Editing a nanobody against the ribonuclease VapC

The surface that the binder covers on VapC, a bacterial ribonuclease, is a patchwork of helices and loops, including a stretch near the N-terminus. The binder is a 113-residue nanobody, and both chains are numbered sequentially, without an antibody numbering scheme. All structures and verdicts here come from computation, and none from measurement.

Target sequence: MTGVPAGLYLADTSAIARVRHEPVRAELTRLGKAGLLATCVVVDLEVLYSARTPAEYARTAALRAAGFVDLPPTPEIARRAREIQAMLARRSQHRAAGCPDILTAAIAEHYGAIVLHYDSDFDHIAAVSGLQTRWVVPRGSIS

Starting nanobody: DVQLQASGGGSVQAGGSLRLSCVASQNLPSNAVLGWYRQVPGSQRERVALIIRRYINYAGSVEGRFTISRDNAKNSIYLQMNNLKPEDSAVYYCRARSDDDYWGQGTQVTVSS

Predicted complex (target, then binder):
């Protein structure tokens, strides 16, 4: 009941990629059963890139569409992504977060979603934006 | 605590329409994720429709037939269900998620062939 932060959790590729670790799998399963997981085009493209056959691609895409709420980009999100990178640049940090992370962050911020991740880039982005973030498991607790 | 009261279910012939209502006991935050889910016995609840700020998301199986809406003045969420099919038969639950996760008690929809 209590202790689950508000909104949807946009599961970044850095969290999805670590699902082989039991604590990560447990957290993703918990949020998924609660209907709280979201995705976006950036994460979808990164995750599906790893499919090795057309059949695997189609199956994975269908499973993701069923288990995740898609949060679409908008022109406002695109403008916001540029603003976020510019704010990072004023701190000499514009190279610390790449294009996918900034786009994912701008999407999550727009919809009030929490980025669920295992990538310190989101800490840098949160420092200059309204982004809410959460490490899928404590930083440093897995490789 | 917020309480959600779902109503509007019933029996209808295939091709018919129903309108579900969900009334909250208190104002819902503007950033709350609002929605309708449904469940048939022996299955997990499945998403039907969500309101995420200004974005509306539908499950593919209902898109074009169902419409979710909200009326903030009445603290209410609605689901207009048109062109109903027997596979839409389920208990429908409204949900409001903000700092806490609230569910309505459910309302039964039964669609006859």
């Amino acid at each position: 009941m209590t202790g689950v932060p508000a909104g949807l959790y946009l599961a970044d590729t850095s969290a999805i990629a670590r699902v082989r670790h039991e604590p990560v799998r447990a957290e993703l399963t918990r949020l998924g059963k609660a209907g709280l997981l979201a995705t976006c085009v950036v994460v979808d493209l990164e995750v599906l890139y790893s499919a090795r056959t057309p059949a695997e691609y189609a199956r994975t895409a269908a499973l993701r569409a069923a288990g995740f709420v898609d949060l679409p980009p908008t022109p406002e999100i695109a403008r916001r992504a540029r603003e976020i990178q510019a704010m990072l640049a004023r701190r000499s940090q514009h190279r610390a977060a790449g294009c996918p992370d900034i786009l994912t962050a701008a999407i999550a911020e727009h919809y009030g979603a929490i980025v669920l991740h295992y990538d310190s880039d989101f800490d840098h982005i949160a420092a200059v934006s309204g982004l809410q973030t959460r490490w899928v498991v404590p930083r440093g607790s897995i490789s | 605590d917020v309480q959600l009261q779902a109503s509007g279910g019933g029996s209808v012939q295939a091709g018919g329409s129903l309108r579900l209502s969900c009334v909250a006991s208190q104002n819902l935050p503007s950033n709350a994720v609002l929605g309708w889910y449904r469940q048939v016995p022996g299955s997990q609840r499945e998403r039907v429709a969500l309101i995420i700020r200004r974005y509306i998301n539908y499950a593919g199986s209902v898109e074009g037939r169902f419409t979710i809406s909200r009326d903030n003045a009445k603290n209410s969420i609605y689901l207009q269900m048109n062109n109903l099919k027997p596979e839409d038969s389920a208990v429908y639950y409204c949900r409001a998620r903000s700092d806490d996760d609230y569910w309505g008690q459910g309302t039964q929809v039964t669609v006859s062939s």

Each mutant is built on and compared with the baseline, the best design so far. Edits are always in the binder. The first baseline is the starting nanobody, which the model cannot place reliably on VapC.

1. Per the model, Leu50→Phe in CDR2 probably impairs recognition of the target. The edit trades a branched aliphatic side chain for a larger ring, but neither version docks convincingly, so contacts cannot explain the loss. Leu50 stays.

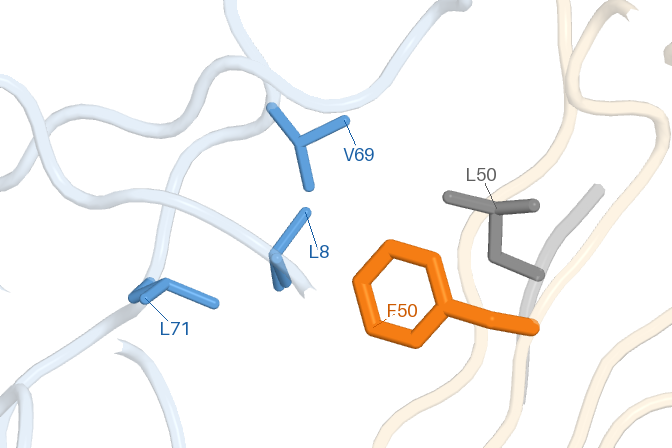
Leu50→Phe with target Leu8, Val69 and Leu71, showing the old side chain in gray, the new one in orange and target residues in blue. Each close-up shows one of several predicted models, with close polar atoms joined by dashes; the discussion ignores those that don't recur across predictions.

2. Against the target, the Arg97→Glu mutant is predicted to perform worse than the baseline. This reverses a charge in CDR3, but the placement remains uncertain and no particular interaction can be blamed. The edit is dropped.

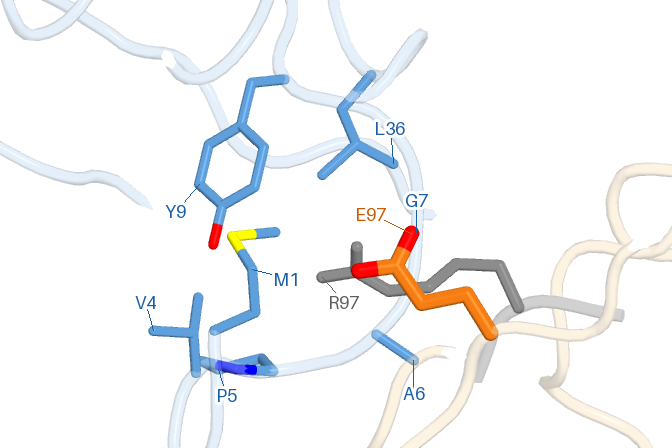
Arg97→Glu with target residues including Pro5, Ala6, Gly7 and Leu36.

3. After Asn57→Arg, the binder is expected to hold the target more loosely than the baseline does. A short, neutral amide in CDR2 becomes a long cation, with no dependable structure to interpret on either side. Asn57 stays.

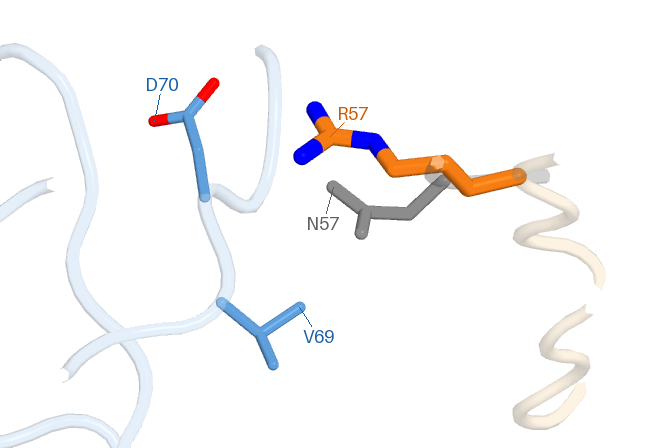
Asn57→Arg with target Val69 and Asp70.

4. The bottom line on Asn57→Gln is poorer predicted binding. This gentler edit keeps the amide and adds a methylene. Docking is still unresolved, though the paired results suggest that length is unwelcome here. The baseline is unchanged.

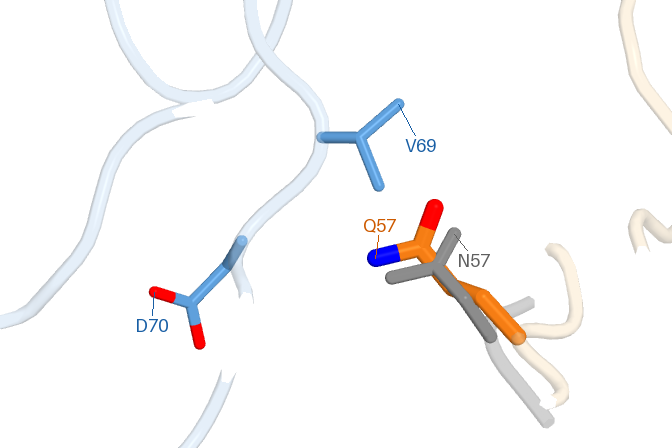
Asn57→Gln with target Val69 and Asp70.

5. With Arg53→Tyr, modelled binding deteriorates versus the baseline. CDR2 exchanges a flexible, charged side chain for an aromatic one and still finds no well-defined position, leaving the cause open. Arg53 is kept.

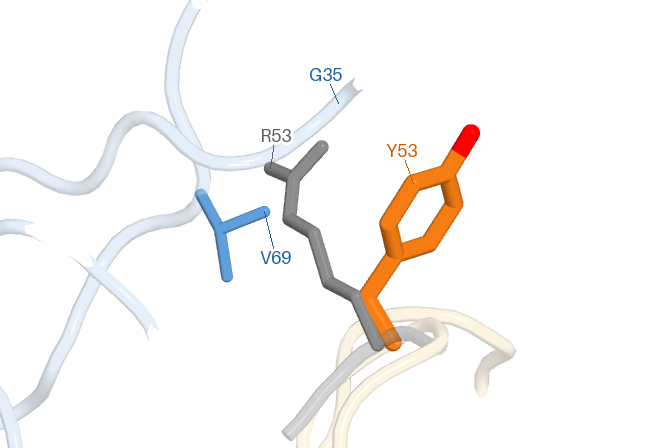
Arg53→Tyr with target Gly35 and Val69, the old binder laid onto the new pose.

6. Per the model, Tyr55→His probably enhances recognition. The binder now docks in a credible way, with His55 of CDR2 resting against target Pro72 and Tyr111. Proline and tyrosine rings make good partners for a flat side chain, and the smaller imidazole may fit beside them more easily than tyrosine does. This mutant becomes the baseline.

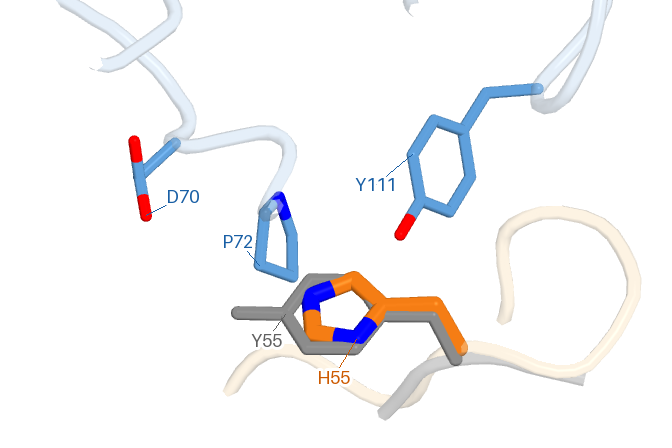
Tyr55→His with target Asp70, Pro72 and Tyr111.

7. The Arg95→Glu mutant is predicted to perform far worse than the baseline. Arg95, in CDR3, hydrogen-bonds to the backbone of target Ala34, and with glutamate the whole placement becomes unreliable. Ala34 lies at the end of a helix, where exposed carbonyls suit a hydrogen-bond donor, a role that a carboxylate cannot fill. Arg95 stays.

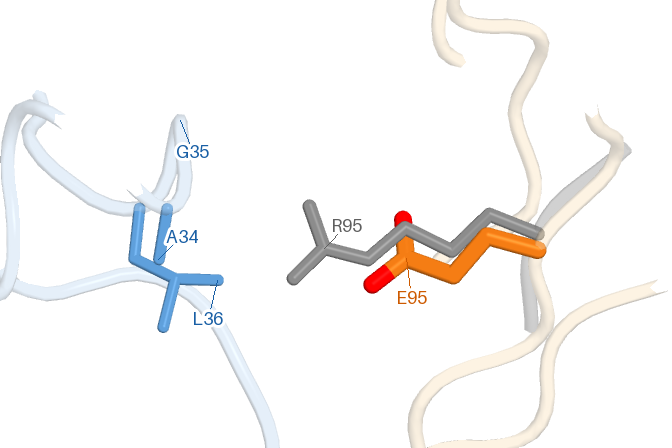
Arg95→Glu with target Ala34, Gly35 and Leu36.

8. After Asp100→Gly, the binder is expected to hold the target more tightly. Neither residue makes a lasting contact with VapC from this CDR3 position, so the contacts offer no explanation. Shedding the carboxylate may help indirectly, through the loop's charge or shape. Gly100 joins the baseline.

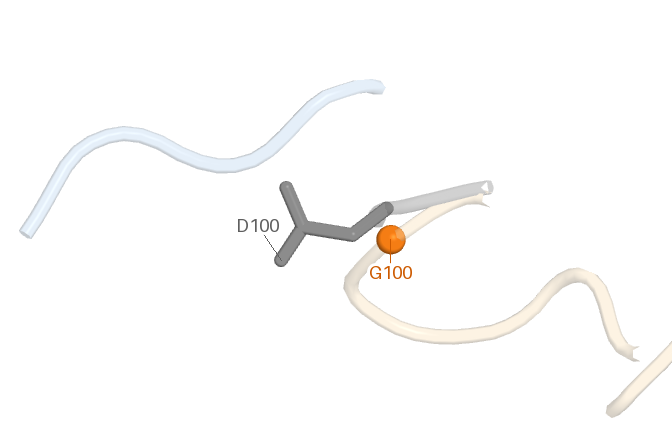
Asp100→Gly, with no target residue close enough to be drawn.

9. For Arg53→Ala, the bottom line is much poorer predicted binding. In the baseline, Arg53 hydrogen-bonds to the backbone of target His110 and lies against Tyr111. Alanine only grazes Pro72 and Tyr111, and the binder adopts a different pose. Since tyrosine also fares worse here, the position appears to need arginine's combination of reach and hydrogen-bond donors. The edit is dropped.

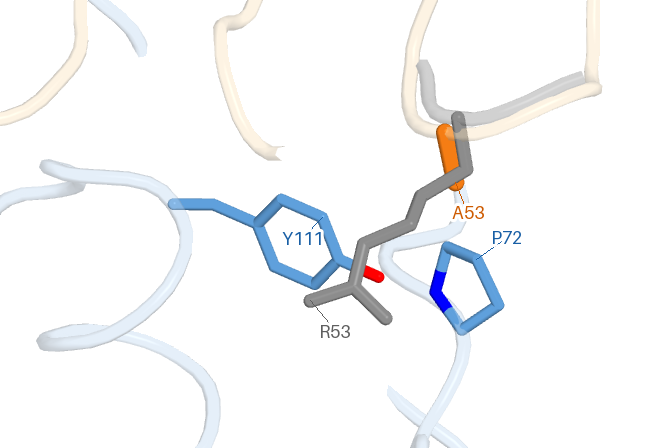
Arg53→Ala with target Pro72 and Tyr111, the old binder laid onto the new pose.

10. With Ile52→Leu + Arg53→Tyr + His55→Arg + Asp99→Val, modelled binding deteriorates sharply. In the baseline, Ile52 of CDR2 nestles against target Leu8, Leu71 and Tyr111, Arg53 and His55 also engage Tyr111, and Asp99 of CDR3 just brushes Gly3 and Val4. The mutant has no trustworthy placement. Disturbing the whole cluster around Tyr111 is a plausible cause, but no single edit can be held responsible, and none is kept.

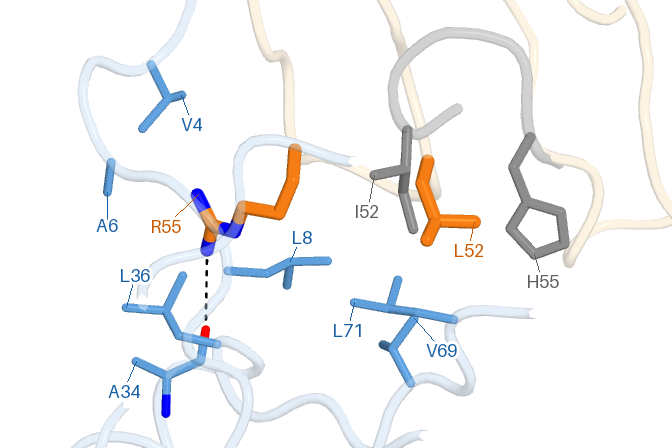
Ile52→Leu + His55→Arg with target residues including Leu8, Val69 and Leu71.

11. Per the model, Arg95→Ile probably impairs recognition severely. The hydrogen bond to the backbone of target Ala34 goes, and reliable docking goes with it. Because an uncharged replacement loses heavily just as glutamate does, the likely problem in both is the loss of arginine's long, donating side chain. Arg95 stays.

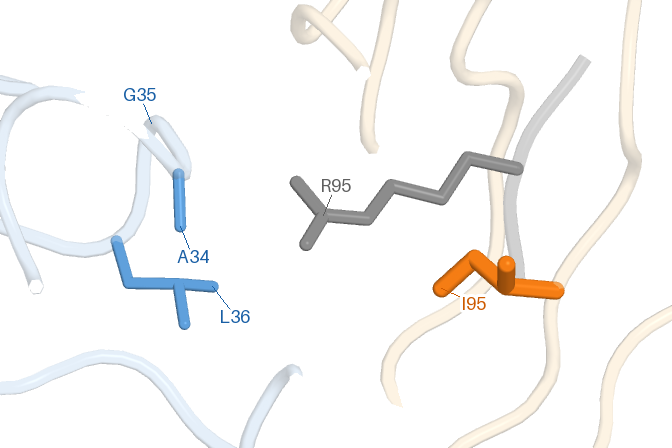
Arg95→Ile with target Ala34, Gly35 and Leu36.

12. The Arg97→Met mutant is predicted to outperform the baseline. Arginine hydrogen-bonds to the backbone of target Pro5 and Gly7 and leans on Leu36. Methionine gives up those bonds, keeps Leu36 and adds Ala6, while the binder's Val33 loses touch with Gly7. This largely nonpolar patch may prefer an uncharged partner that is easier to strip of water, which also fits the earlier result with glutamate. Met97 is carried forward.

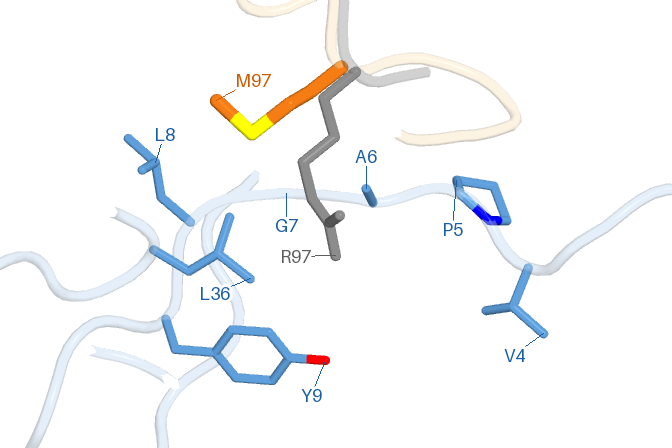
Arg97→Met with target residues including Pro5, Ala6, Gly7 and Leu36.

13. After Ala32→Tyr, the binder is expected to hold the target about as tightly as the baseline does. This CDR1 position has no persistent contact with VapC either way, so the added ring seems to find nothing to grip. The baseline keeps Ala32.

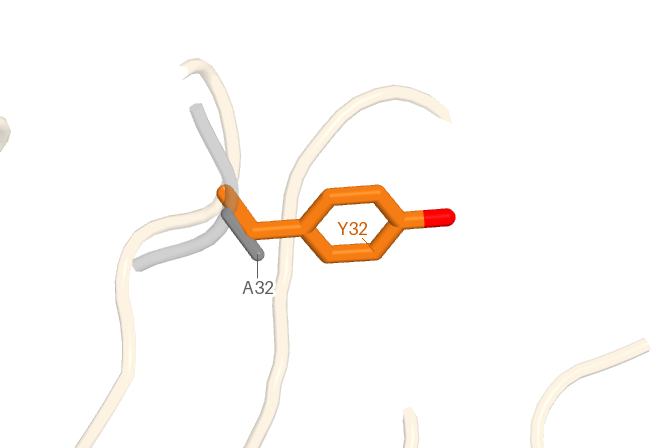
Ala32→Tyr, with no target residue close enough to be drawn.

14. The bottom line on Pro29→Ser + Arg54→Ser + Met97→Ile + Ser98→Gly is improved predicted binding. Position 29, in CDR1, stays clear of the target, and position 54, in CDR2, trades a glancing contact with target Glu76 for one with His110. In CDR3, Ile97 sits against Ala6 and Gly7, where methionine meets Ala6 and Leu36, and Gly98 skims Ala6, where serine skims Pro5 and Ala6. Elsewhere, binder Val33 gains contact with Leu8, and Arg53 adds a hydrogen bond to the backbone of Glu109. The loops may be seating more snugly, although the credit cannot be divided among the edits. All four enter the baseline.

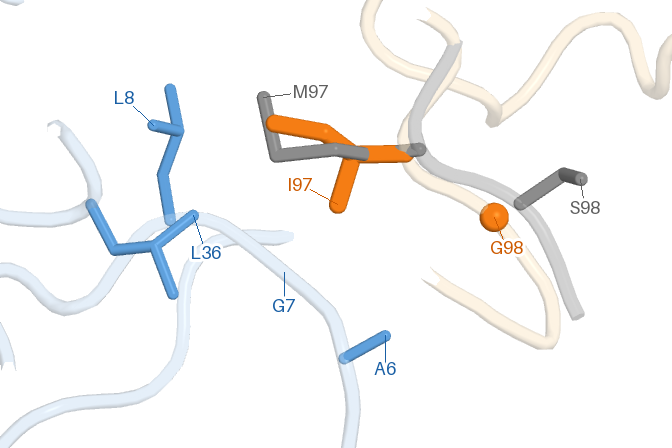
Met97→Ile + Ser98→Gly with target Ala6, Gly7, Leu8 and Leu36.

15. With Ile52→Phe, modelled binding falls far below the baseline. Phenylalanine keeps target Leu8 but leaves Leu71 and Tyr111 for Gly7, Gly112 and Ala113, and the binder shifts. Binder Val33 picks up Gly7 and Leu36, and Arg53 reaches Gly112, but Arg53 loses both Tyr111 and its hydrogen bonds to the Glu109 and His110 backbone. The ring is probably too bulky for isoleucine's niche and pulls its neighbor out of register. Ile52 stays.

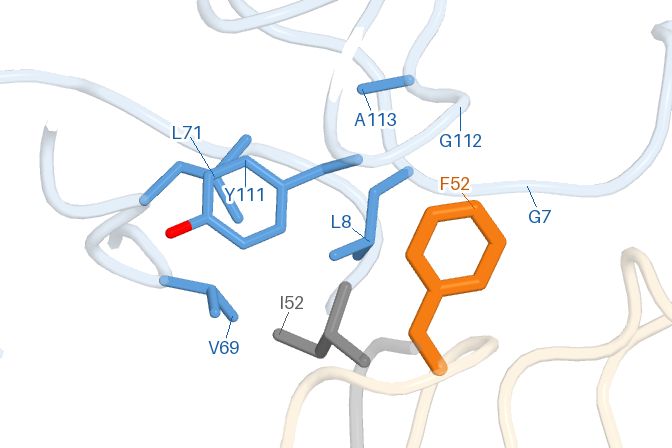
Ile52→Phe with target residues including Leu8, Leu71, Tyr111 and Gly112.

16. Per the model, Gly100→Ala probably leaves recognition intact. Both residues make only marginal contact with target Ala6. Tolerance of a methyl group suggests that the earlier gain here owes more to removing aspartate than to glycine's flexibility. Gly100 is retained.

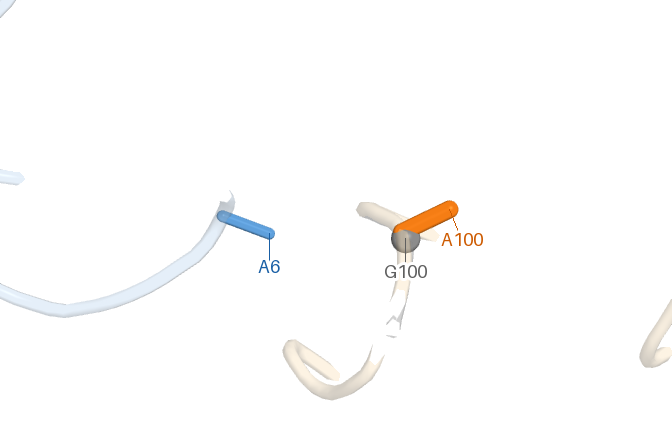
Gly100→Ala with target Ala6.

The best design overall is mutant 14, which differs from the start by Pro29→Ser + Arg54→Ser + Tyr55→His + Arg97→Ile + Ser98→Gly + Asp100→Gly. It is predicted to bind far better than the starting nanobody, and its interface is modelled with confidence.

Final nanobody: DVQLQASGGGSVQAGGSLRLSCVASQNLSSNAVLGWYRQVPGSQRERVALIIRSHINYAGSVEGRFTISRDNAKNSIYLQMNNLKPEDSAVYYCRAIGDGDYWGQGTQVTVSS

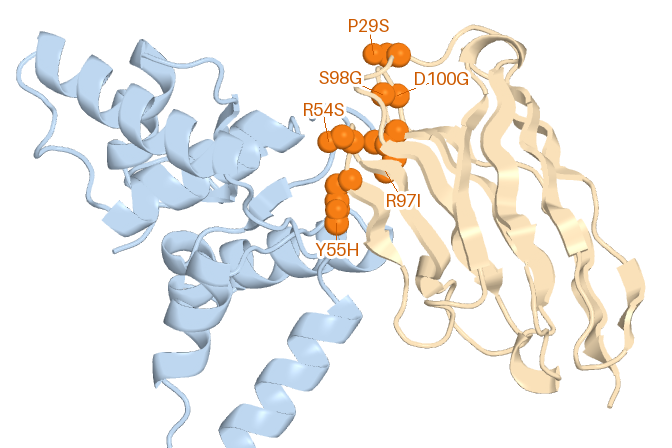
The whole final complex, with the target in pale blue, the binder in pale orange and side chains that differ from the start as orange spheres.

On this face of VapC, the predictions favor closely fitted packing flanked by arginines that reach the target's backbone. Binder Arg53 bonds to Glu109 and His110 while lying against His110 and Tyr111, and Arg95 bonds to Ala34. Between them, position 52 suits a compact hydrophobe, isoleucine, against target Leu8, Leu71 and Tyr111, and position 55 suits histidine's small ring beside Pro72 and Tyr111. Binder Leu50 and Asn57 cover target Val69, and Val33 meets Leu8. Position 97 does best with a nonpolar side chain beside the target's N-terminal loop, and position 100 with a small, uncharged residue.

The predictions weigh most heavily against replacing Arg53 or Arg95 and against putting phenylalanine at 52. They also disfavor charge at 97 and aspartate at 100 and, on weaker structural evidence, larger side chains at 50 and 57.